Engineer: The target is quinol monooxygenase YgiN from Burkholderiaceae: MQAKIAVIGTLRISPQQVRKVIPHLRTLIEASRLHEGCIAYDVAEDCFEPGVIRVSEIWNDRECLESHISHPDVQPWHAALRSFDVLESRYVVLEVSGANVI

The starting antibody Fv, numbered sequentially along each chain, is: VH: DVQLQESGPGLVKPSQSLSLTCTVTGYSITSDYHWNWIRQFPGNELEWMGYIDDDGGTDYNPSLKSRISITRDTSKNQFFLQLNPVTTEDTATYYCARRPRGGSLFDYWGQGTLVTVSA VL: DIKMTQSPSLMSASPGEKVTMTCSASSSVYFVYWYQQKPRSSPKPWIYLTDRLESGVPARFSGSGSGTSYSLTISSMEAEDAATYYCQQEFGGLFTFGAGTKLEIK

Structure prediction before any mutation:
């Protein structure tokens, strides 16, 4: 496994909209996991902050991540997201020097 | 070597249609890549307008979606911009540009063609 | 849409001076791309994936940043570097550019 990139994302939406966004997230996750170089693509609700969605991604390299963000398969997610009240969208791209499975 | 060249009328009246052609040489528009239109306003601001991909699929800037159409003629290795209707605010230099399917950088640009929209 | 704000809009530097210009995003972006444009020419790819130089770009150029804050730096200004520089990003299939920083030689 050659994992060079981790992405940690936070999406905050209105708590009452979380159930409505989940089908769109499912479509995004299923498509993203098939993209070249995707090692992990995981999404979860925050246990303690209603409306907060945590995103964790692992990619082989920057080029794979760049290809993913430009991929037509992610367009439906962005289109759907425009219909929700996005209160915060924050993503951090981390370059890692190594990874150990414990 | 890949080259892109814009052509079309330099003057268009308000309420009419703007139509431009990008002629591509040195690479087939059906092989790979997204084929884009980007414009630069008199104040030098750049705006991505949309693309047509190697399969003929299109995507447009939401701000233009009601007015824009991008098509192609694969036998001539050309793609086209139509913007209808236009106003004086559409006066700009229009570029065609290529972008890798899996990338965000516009790697080849045409030299640009100025389109003035005035009565 | 993510707005890209470049600062300053205009700056001058003498030969040999260090130049830094900035590009701020209205929300986090993955990577920033830079273009150099000279008068009567189309934009030229210059820096990609935030900090990688295009082929033929002099080593005095560098890019840096993450999240919402990015910069282009010239370690030692040369006359040929006088140009307008644009930053650009892609998020959600939408490409947006900064308004440019015009760099002049003193």

Analyst: All structures and binding outcomes here are computed predictions, not measurements.

Engineer: The first candidate has threonine in place of H:Gly102 in the heavy chain and glutamine in place of L:Phe31 in the light chain. What happens?

Analyst: H:Gly102 grazes the target's Glu66, Ser67 and Ser70 (target residues take no prefix), while L:Phe31 rests against Arg62, Leu65 and Glu66. Predicted binding is reduced. No reliable pose emerges, and neither change can be blamed alone.

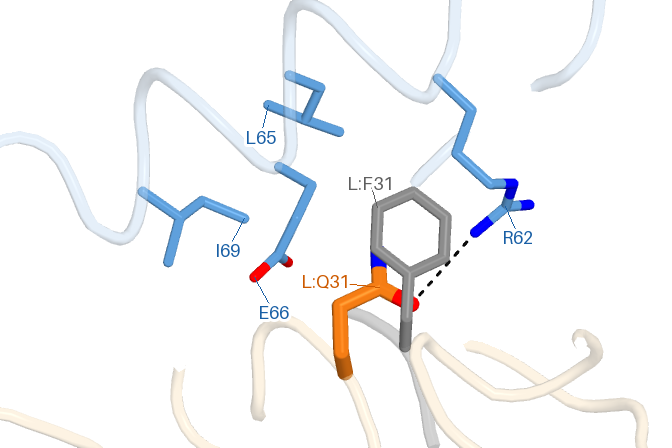
Glutamine (orange) in place of L:Phe31 (gray), with target residues Arg62, Leu65, Glu66 and Ile69 in blue. Dashes in these pictures mark polar contacts in a single prediction; the text follows the consensus of the predictions, so the two can differ.

Engineer: What about glutamate in place of L:Ser28 and glycine in place of L:Glu90?

Analyst: L:Ser28 lies against Arg90 and Tyr91 on a target strand, and L:Glu90 hydrogen-bonds to Ser70. Predicted binding is essentially unchanged, so the starting design stays. The pose is too uncertain to explain why.

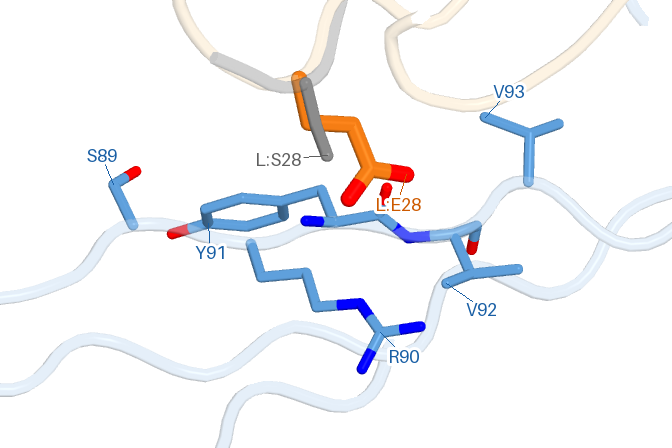
Glutamate in place of L:Ser28, overlaid on the earlier pose beside target residues Ser89 to Val93.

Engineer: And aspartate in place of H:Gly102?

Analyst: This CDR-H3 glycine only skims the helix carrying Glu66, Ser67 and Ser70. The candidate scores above the start and becomes the running best. The aspartate settles against Ser67, and L:Gly93 gains a backbone hydrogen bond to His78. A short polar side chain may suit this polar surface.

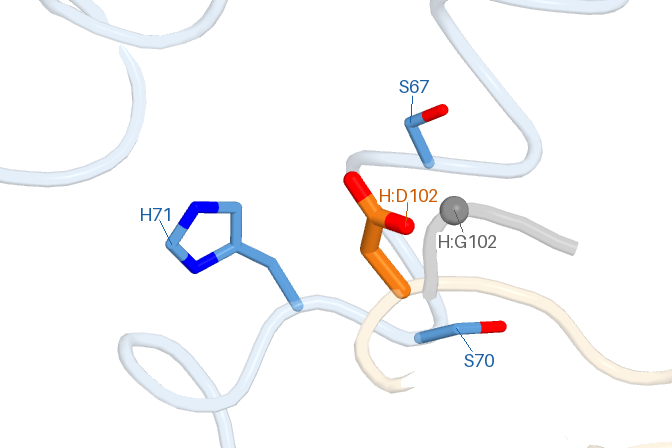
Aspartate in place of H:Gly102, with the target's Ser67, Ser70 and His71.

Engineer: Next is threonine in place of H:Asp102, with valine in place of L:Phe31.

Analyst: The aspartate touches Ser67, and the ring covers Arg62, Leu65 and Glu66. The predicted effect is strongly negative. There is no dependable pose, and losing either side chain could be responsible.

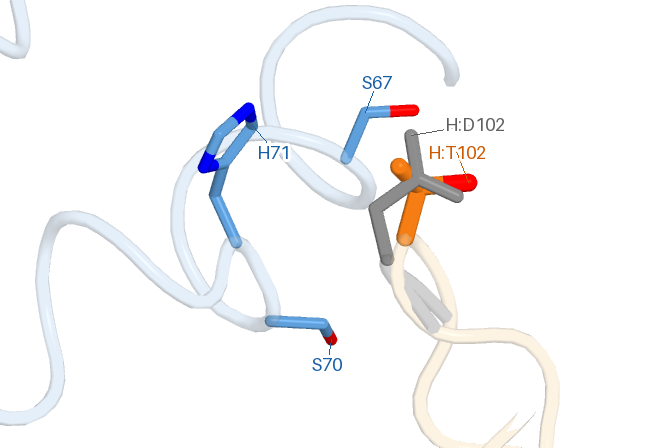
Threonine in place of H:Asp102, overlaid on the earlier pose near the target's Ser67, Ser70 and His71.

Engineer: How do prolines in place of L:Gly92 and L:Gly93 fare?

Analyst: In CDR-L3, L:Gly92 brushes His78 and Arg82, and L:Gly93 has its backbone bond to His78. This candidate scores far below the running best, with no trustworthy pose. Proline restricts the backbone and lacks an amide hydrogen, so the pair may distort the loop.

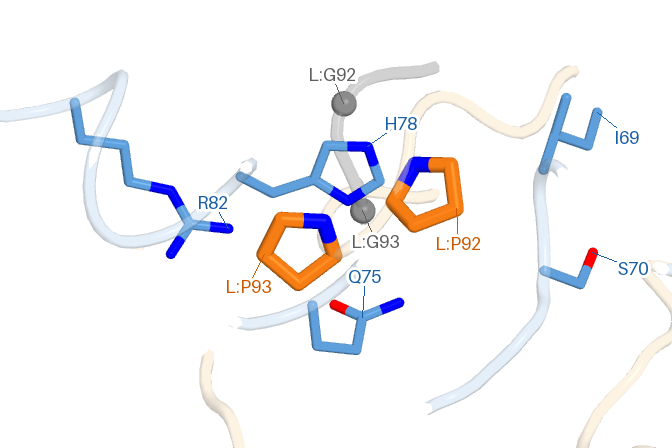
Prolines in place of L:Gly92 and L:Gly93, overlaid on the earlier pose near the target's Gln75, His78 and Arg82.

Engineer: What of isoleucine in place of H:Ser104 and leucine in place of L:Glu90?

Analyst: In the running best, H:Ser104 only grazes Glu66, Ile69 and Ser70, while L:Glu90 hydrogen-bonds to Ser70. Predicted binding is improved, and both changes carry forward. The isoleucine presses against Glu66 and Ile69, and the leucine meets Ser70 without the hydrogen bond. L:Phe31 also reaches Ile69, though L:Gly93 loses its bond to His78. Better nonpolar coverage around Ile69 is a plausible reason, but the credit belongs to the pair.

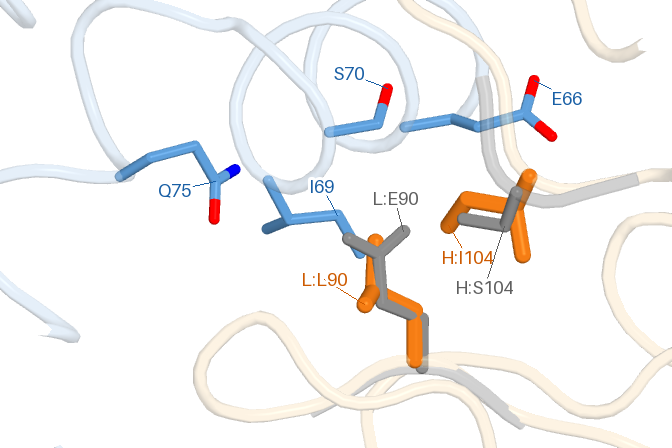
Isoleucine in place of H:Ser104 and leucine in place of L:Glu90, with the target's Glu66, Ile69, Ser70 and Gln75.

Engineer: And phenylalanine in place of L:Tyr30?

Analyst: This CDR-L1 tyrosine sits on a hydrophobic patch of Leu65, Ile69 and Val93. The change is predicted to be harmless but brings no clear gain, so tyrosine stays. The new ring trades Leu65 for Tyr91 and keeps the rest, suggesting that the hydroxyl is dispensable.

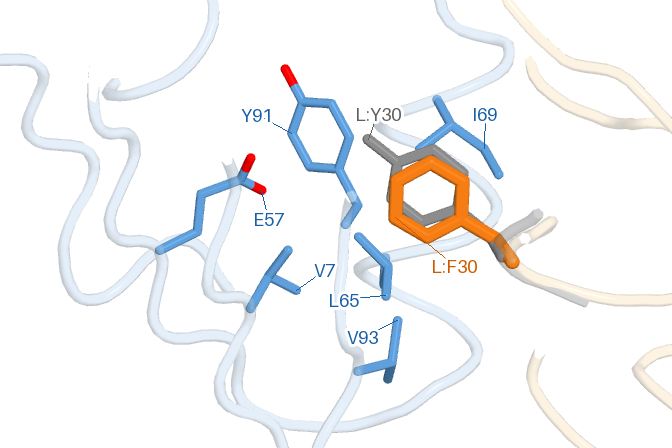
Phenylalanine in place of L:Tyr30, among target residues including Leu65, Ile69, Tyr91 and Val93.

Engineer: What does phenylalanine in place of L:Leu49 do?

Analyst: The CDR-L2 leucine contacts Arg62, Glu63 and Glu66, with a backbone hydrogen bond to Arg62. Predicted binding is sharply reduced. Those contacts survive, and CDR-H3 even gains hydrogen bonds to Ser67 and Glu66, but L:Phe31 loses Glu66 and Ile69. The larger ring may displace its neighbour, although the contacts hardly explain so large a drop.

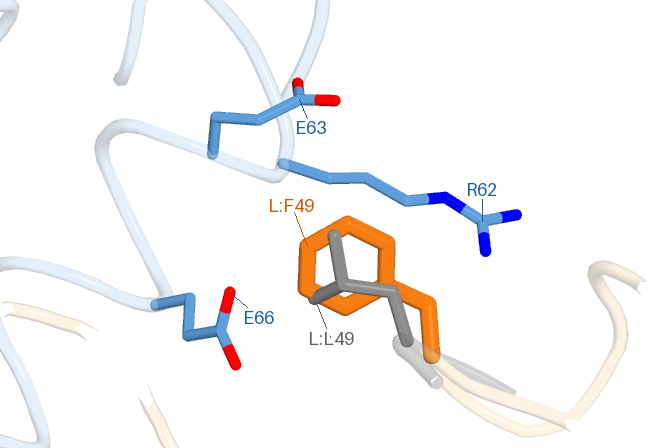
Phenylalanine in place of L:Leu49, beside the target's Arg62, Glu63 and Glu66.

Engineer: How about isoleucine in place of L:Phe31?

Analyst: The ring currently spans Arg62, Leu65, Glu66 and Ile69. Replacing it is predicted to be very harmful, and no convincing pose results. With this position isolated, hydrophobicity alone appears insufficient. A broad, flat ring probably fits the helix better, which agrees with the glutamine and valine candidates.

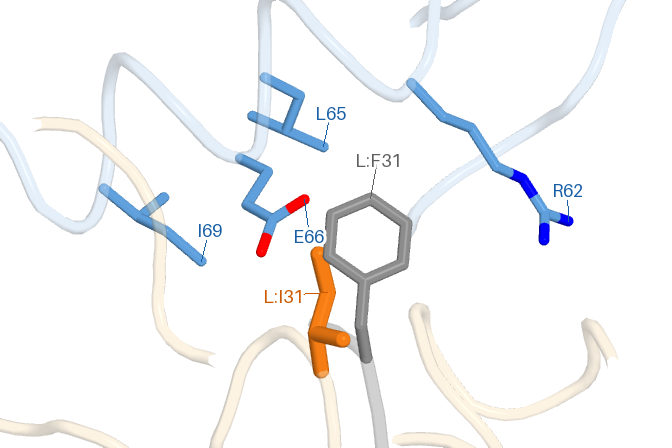
Isoleucine in place of L:Phe31, with the target's Arg62, Leu65, Glu66 and Ile69.

Engineer: Next come leucines in place of L:Ser28 and L:Gly92.

Analyst: L:Ser28 now just skims Arg90 and Tyr91, and L:Gly92 has a backbone hydrogen bond to Arg82. The predicted effect is positive, making this the running best. L:Leu28 lies against Arg90 and Val92, and L:Leu92 against His78 and Leu81. H:Arg101 reaches Pro72 and L:Gly93 regains its His78 bond, while L:Phe31 lets go of Ile69. The leucines probably bury more nonpolar surface, though their separate shares are unknown.

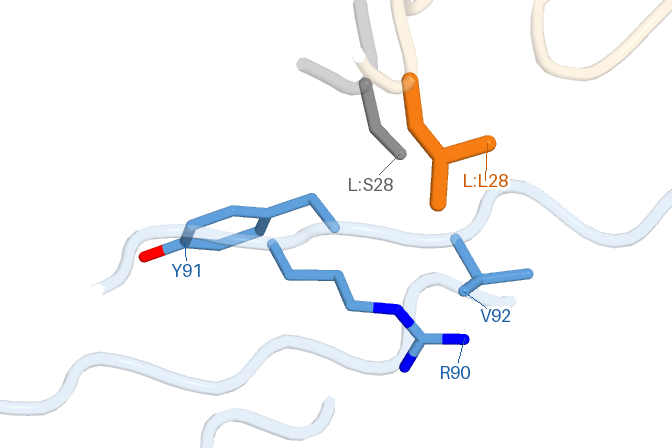
Leucine in place of L:Ser28, beside the target's Arg90, Tyr91 and Val92.

Engineer: What happens with proline in place of H:Gly103?

Analyst: The glycine makes a backbone hydrogen bond to Ser70. The candidate scores below the running best. Proline loses that bond and merely brushes Glu66, while H:Asp102 loses its own Ser70 bond and its His71 contact. New backbone bonds from H:Arg101 to Ser70 and H:Ile104 to Glu66 apparently fail to compensate.

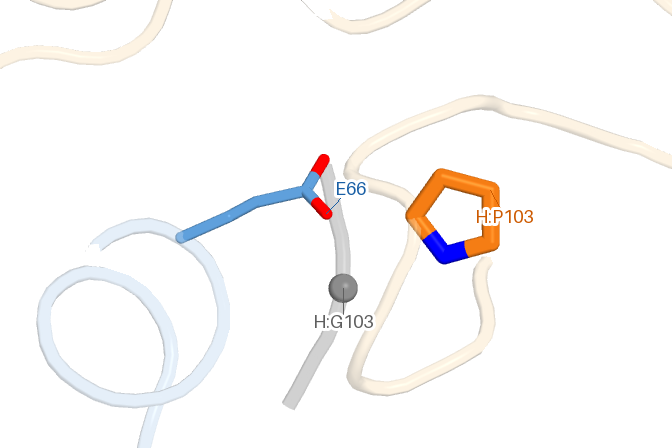
Proline in place of H:Gly103 near the target's Glu66, with the earlier binder overlaid on the new pose.

Engineer: And proline in place of H:Gly103 together with valine in place of L:Leu94?

Analyst: H:Gly103 bonds to Ser70, whereas L:Leu94 has no lasting target contact. Predicted binding is reduced. CDR-H3 rearranges its contacts much as before, and the valine scarcely reaches Arg82. The proline probably accounts for the loss.

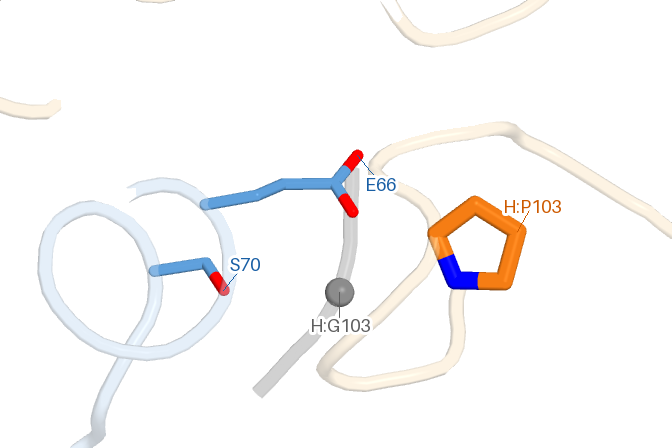
Proline in place of H:Gly103, with the target's Glu66 and Ser70.

Engineer: What about lysine in place of H:Pro100, along with proline in place of H:Gly103?

Analyst: H:Pro100 makes no consistent target contact, and H:Gly103 has its Ser70 bond. The predicted effect is heavily negative. The lysine finds no steady partner, and H:Asp102 leaves Ser67, Ser70 and His71 to sit near the similarly charged Glu66. Since the drop exceeds that for H:Pro103 alone, H:Pro100 may help shape the loop.

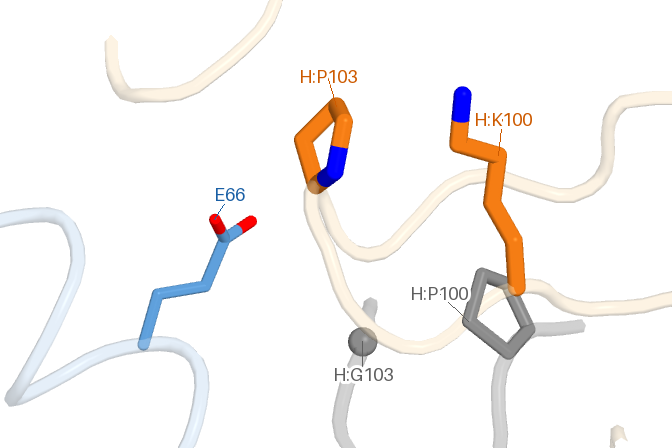
Lysine in place of H:Pro100 and proline in place of H:Gly103, with the target's Glu66 and the earlier binder overlaid on the new pose.

Engineer: How do isoleucine in place of H:Tyr51 and asparagine in place of L:Tyr33 fare?

Analyst: H:Tyr51, in CDR-H2, lightly touches Gln75, while L:Tyr33 leans on Glu66 and hydrogen-bonds to it. The pair scores far below the running best and gives no reliable pose. Asparagine may be too short to reach Glu66, but the heavy-chain change could matter too.

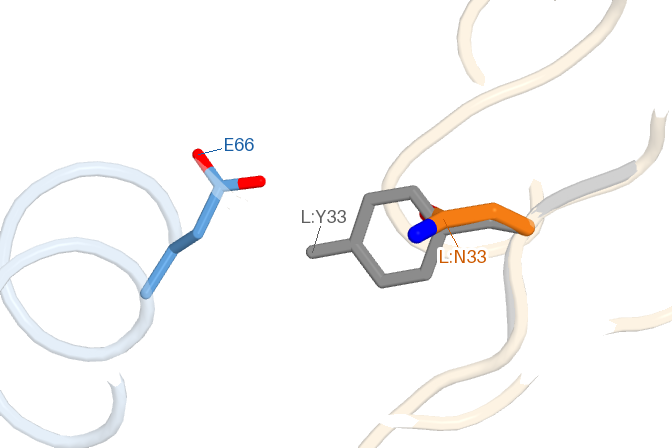
Asparagine in place of L:Tyr33, overlaid on the earlier pose beside the target's Glu66.

Engineer: And aspartates in place of L:Tyr33 and L:Gly93?

Analyst: The tyrosine bonds to Glu66, and the glycine has a backbone bond to His78. Predicted binding is greatly reduced, and the pose is unresolved. A carboxylate near Glu66 could be repelled, though neither change is isolated.

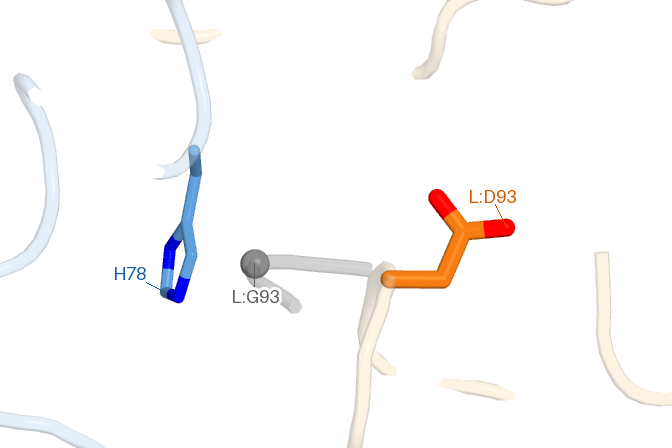
Aspartate in place of L:Gly93, overlaid on the earlier pose beside the target's His78.

Engineer: What of histidine in place of H:Asp102 and methionine in place of L:Phe31?

Analyst: H:Asp102 contacts Ser67 and His71, with a backbone bond to Ser70, and L:Phe31 covers Arg62, Leu65 and Glu66. The pair is predicted to be harmful. Histidine hydrogen-bonds to His71 and reaches Pro72 but lacks the Ser70 bond. Methionine misses Arg62, while L:Phe91 gains Ser89. Losing the phenyl ring may again be costly, though histidine could contribute.

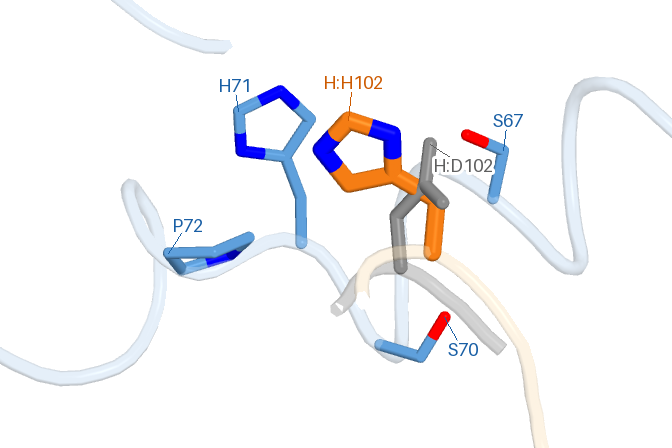
Histidine in place of H:Asp102, with the target's Ser67, Ser70, His71 and Pro72.

Engineer: Which design is best overall?

Analyst: The one carrying H:Asp102, H:Ile104, L:Leu28, L:Leu90 and L:Leu92. It scores far above the start, with moderate confidence in its predicted interface: VH: DVQLQESGPGLVKPSQSLSLTCTVTGYSITSDYHWNWIRQFPGNELEWMGYIDDDGGTDYNPSLKSRISITRDTSKNQFFLQLNPVTTEDTATYYCARRPRDGILFDYWGQGTLVTVSA VL: DIKMTQSPSLMSASPGEKVTMTCSASSLVYFVYWYQQKPRSSPKPWIYLTDRLESGVPARFSGSGSGTSYSLTISSMEAEDAATYYCQQLFLGLFTFGAGTKLEIK

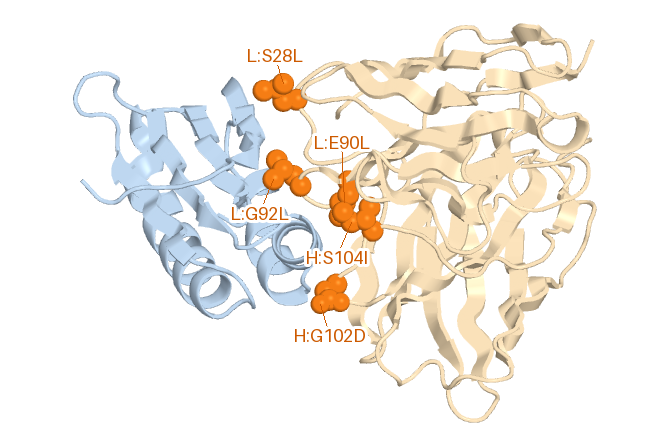
The final complex, with the target pale blue, the binder pale orange and side chains that differ from the start as orange spheres.

Engineer: What does this target want from a binder?

Analyst: The predictions favor close coverage of the helix from Arg62 to Ser70. That means an aromatic ring at L:31, tyrosine or phenylalanine at L:30, leucine at L:49 and probably tyrosine at L:33 to bond with Glu66. L:Asp51, L:Arg52 and H:Asp59 form modelled salt bridges to Arg62, Glu63 and Arg82 respectively, though no candidate tests them.

In CDR-H3, they favor aspartate at H:102 and glycine at H:103, preserving the backbone bonds to Ser70. Aliphatic side chains are predicted to help as pairs: H:Ile104 with L:Leu90 around Ile69 and Ser70, and L:Leu28 with L:Leu92 reaching Val92 and Leu81.

They disfavor a bulky ring at L:49, losing the ring at L:31 and proline at H:103. On evidence from paired changes only, they also argue against prolines at L:92 and L:93, short polar residues at L:33 and lysine at H:100.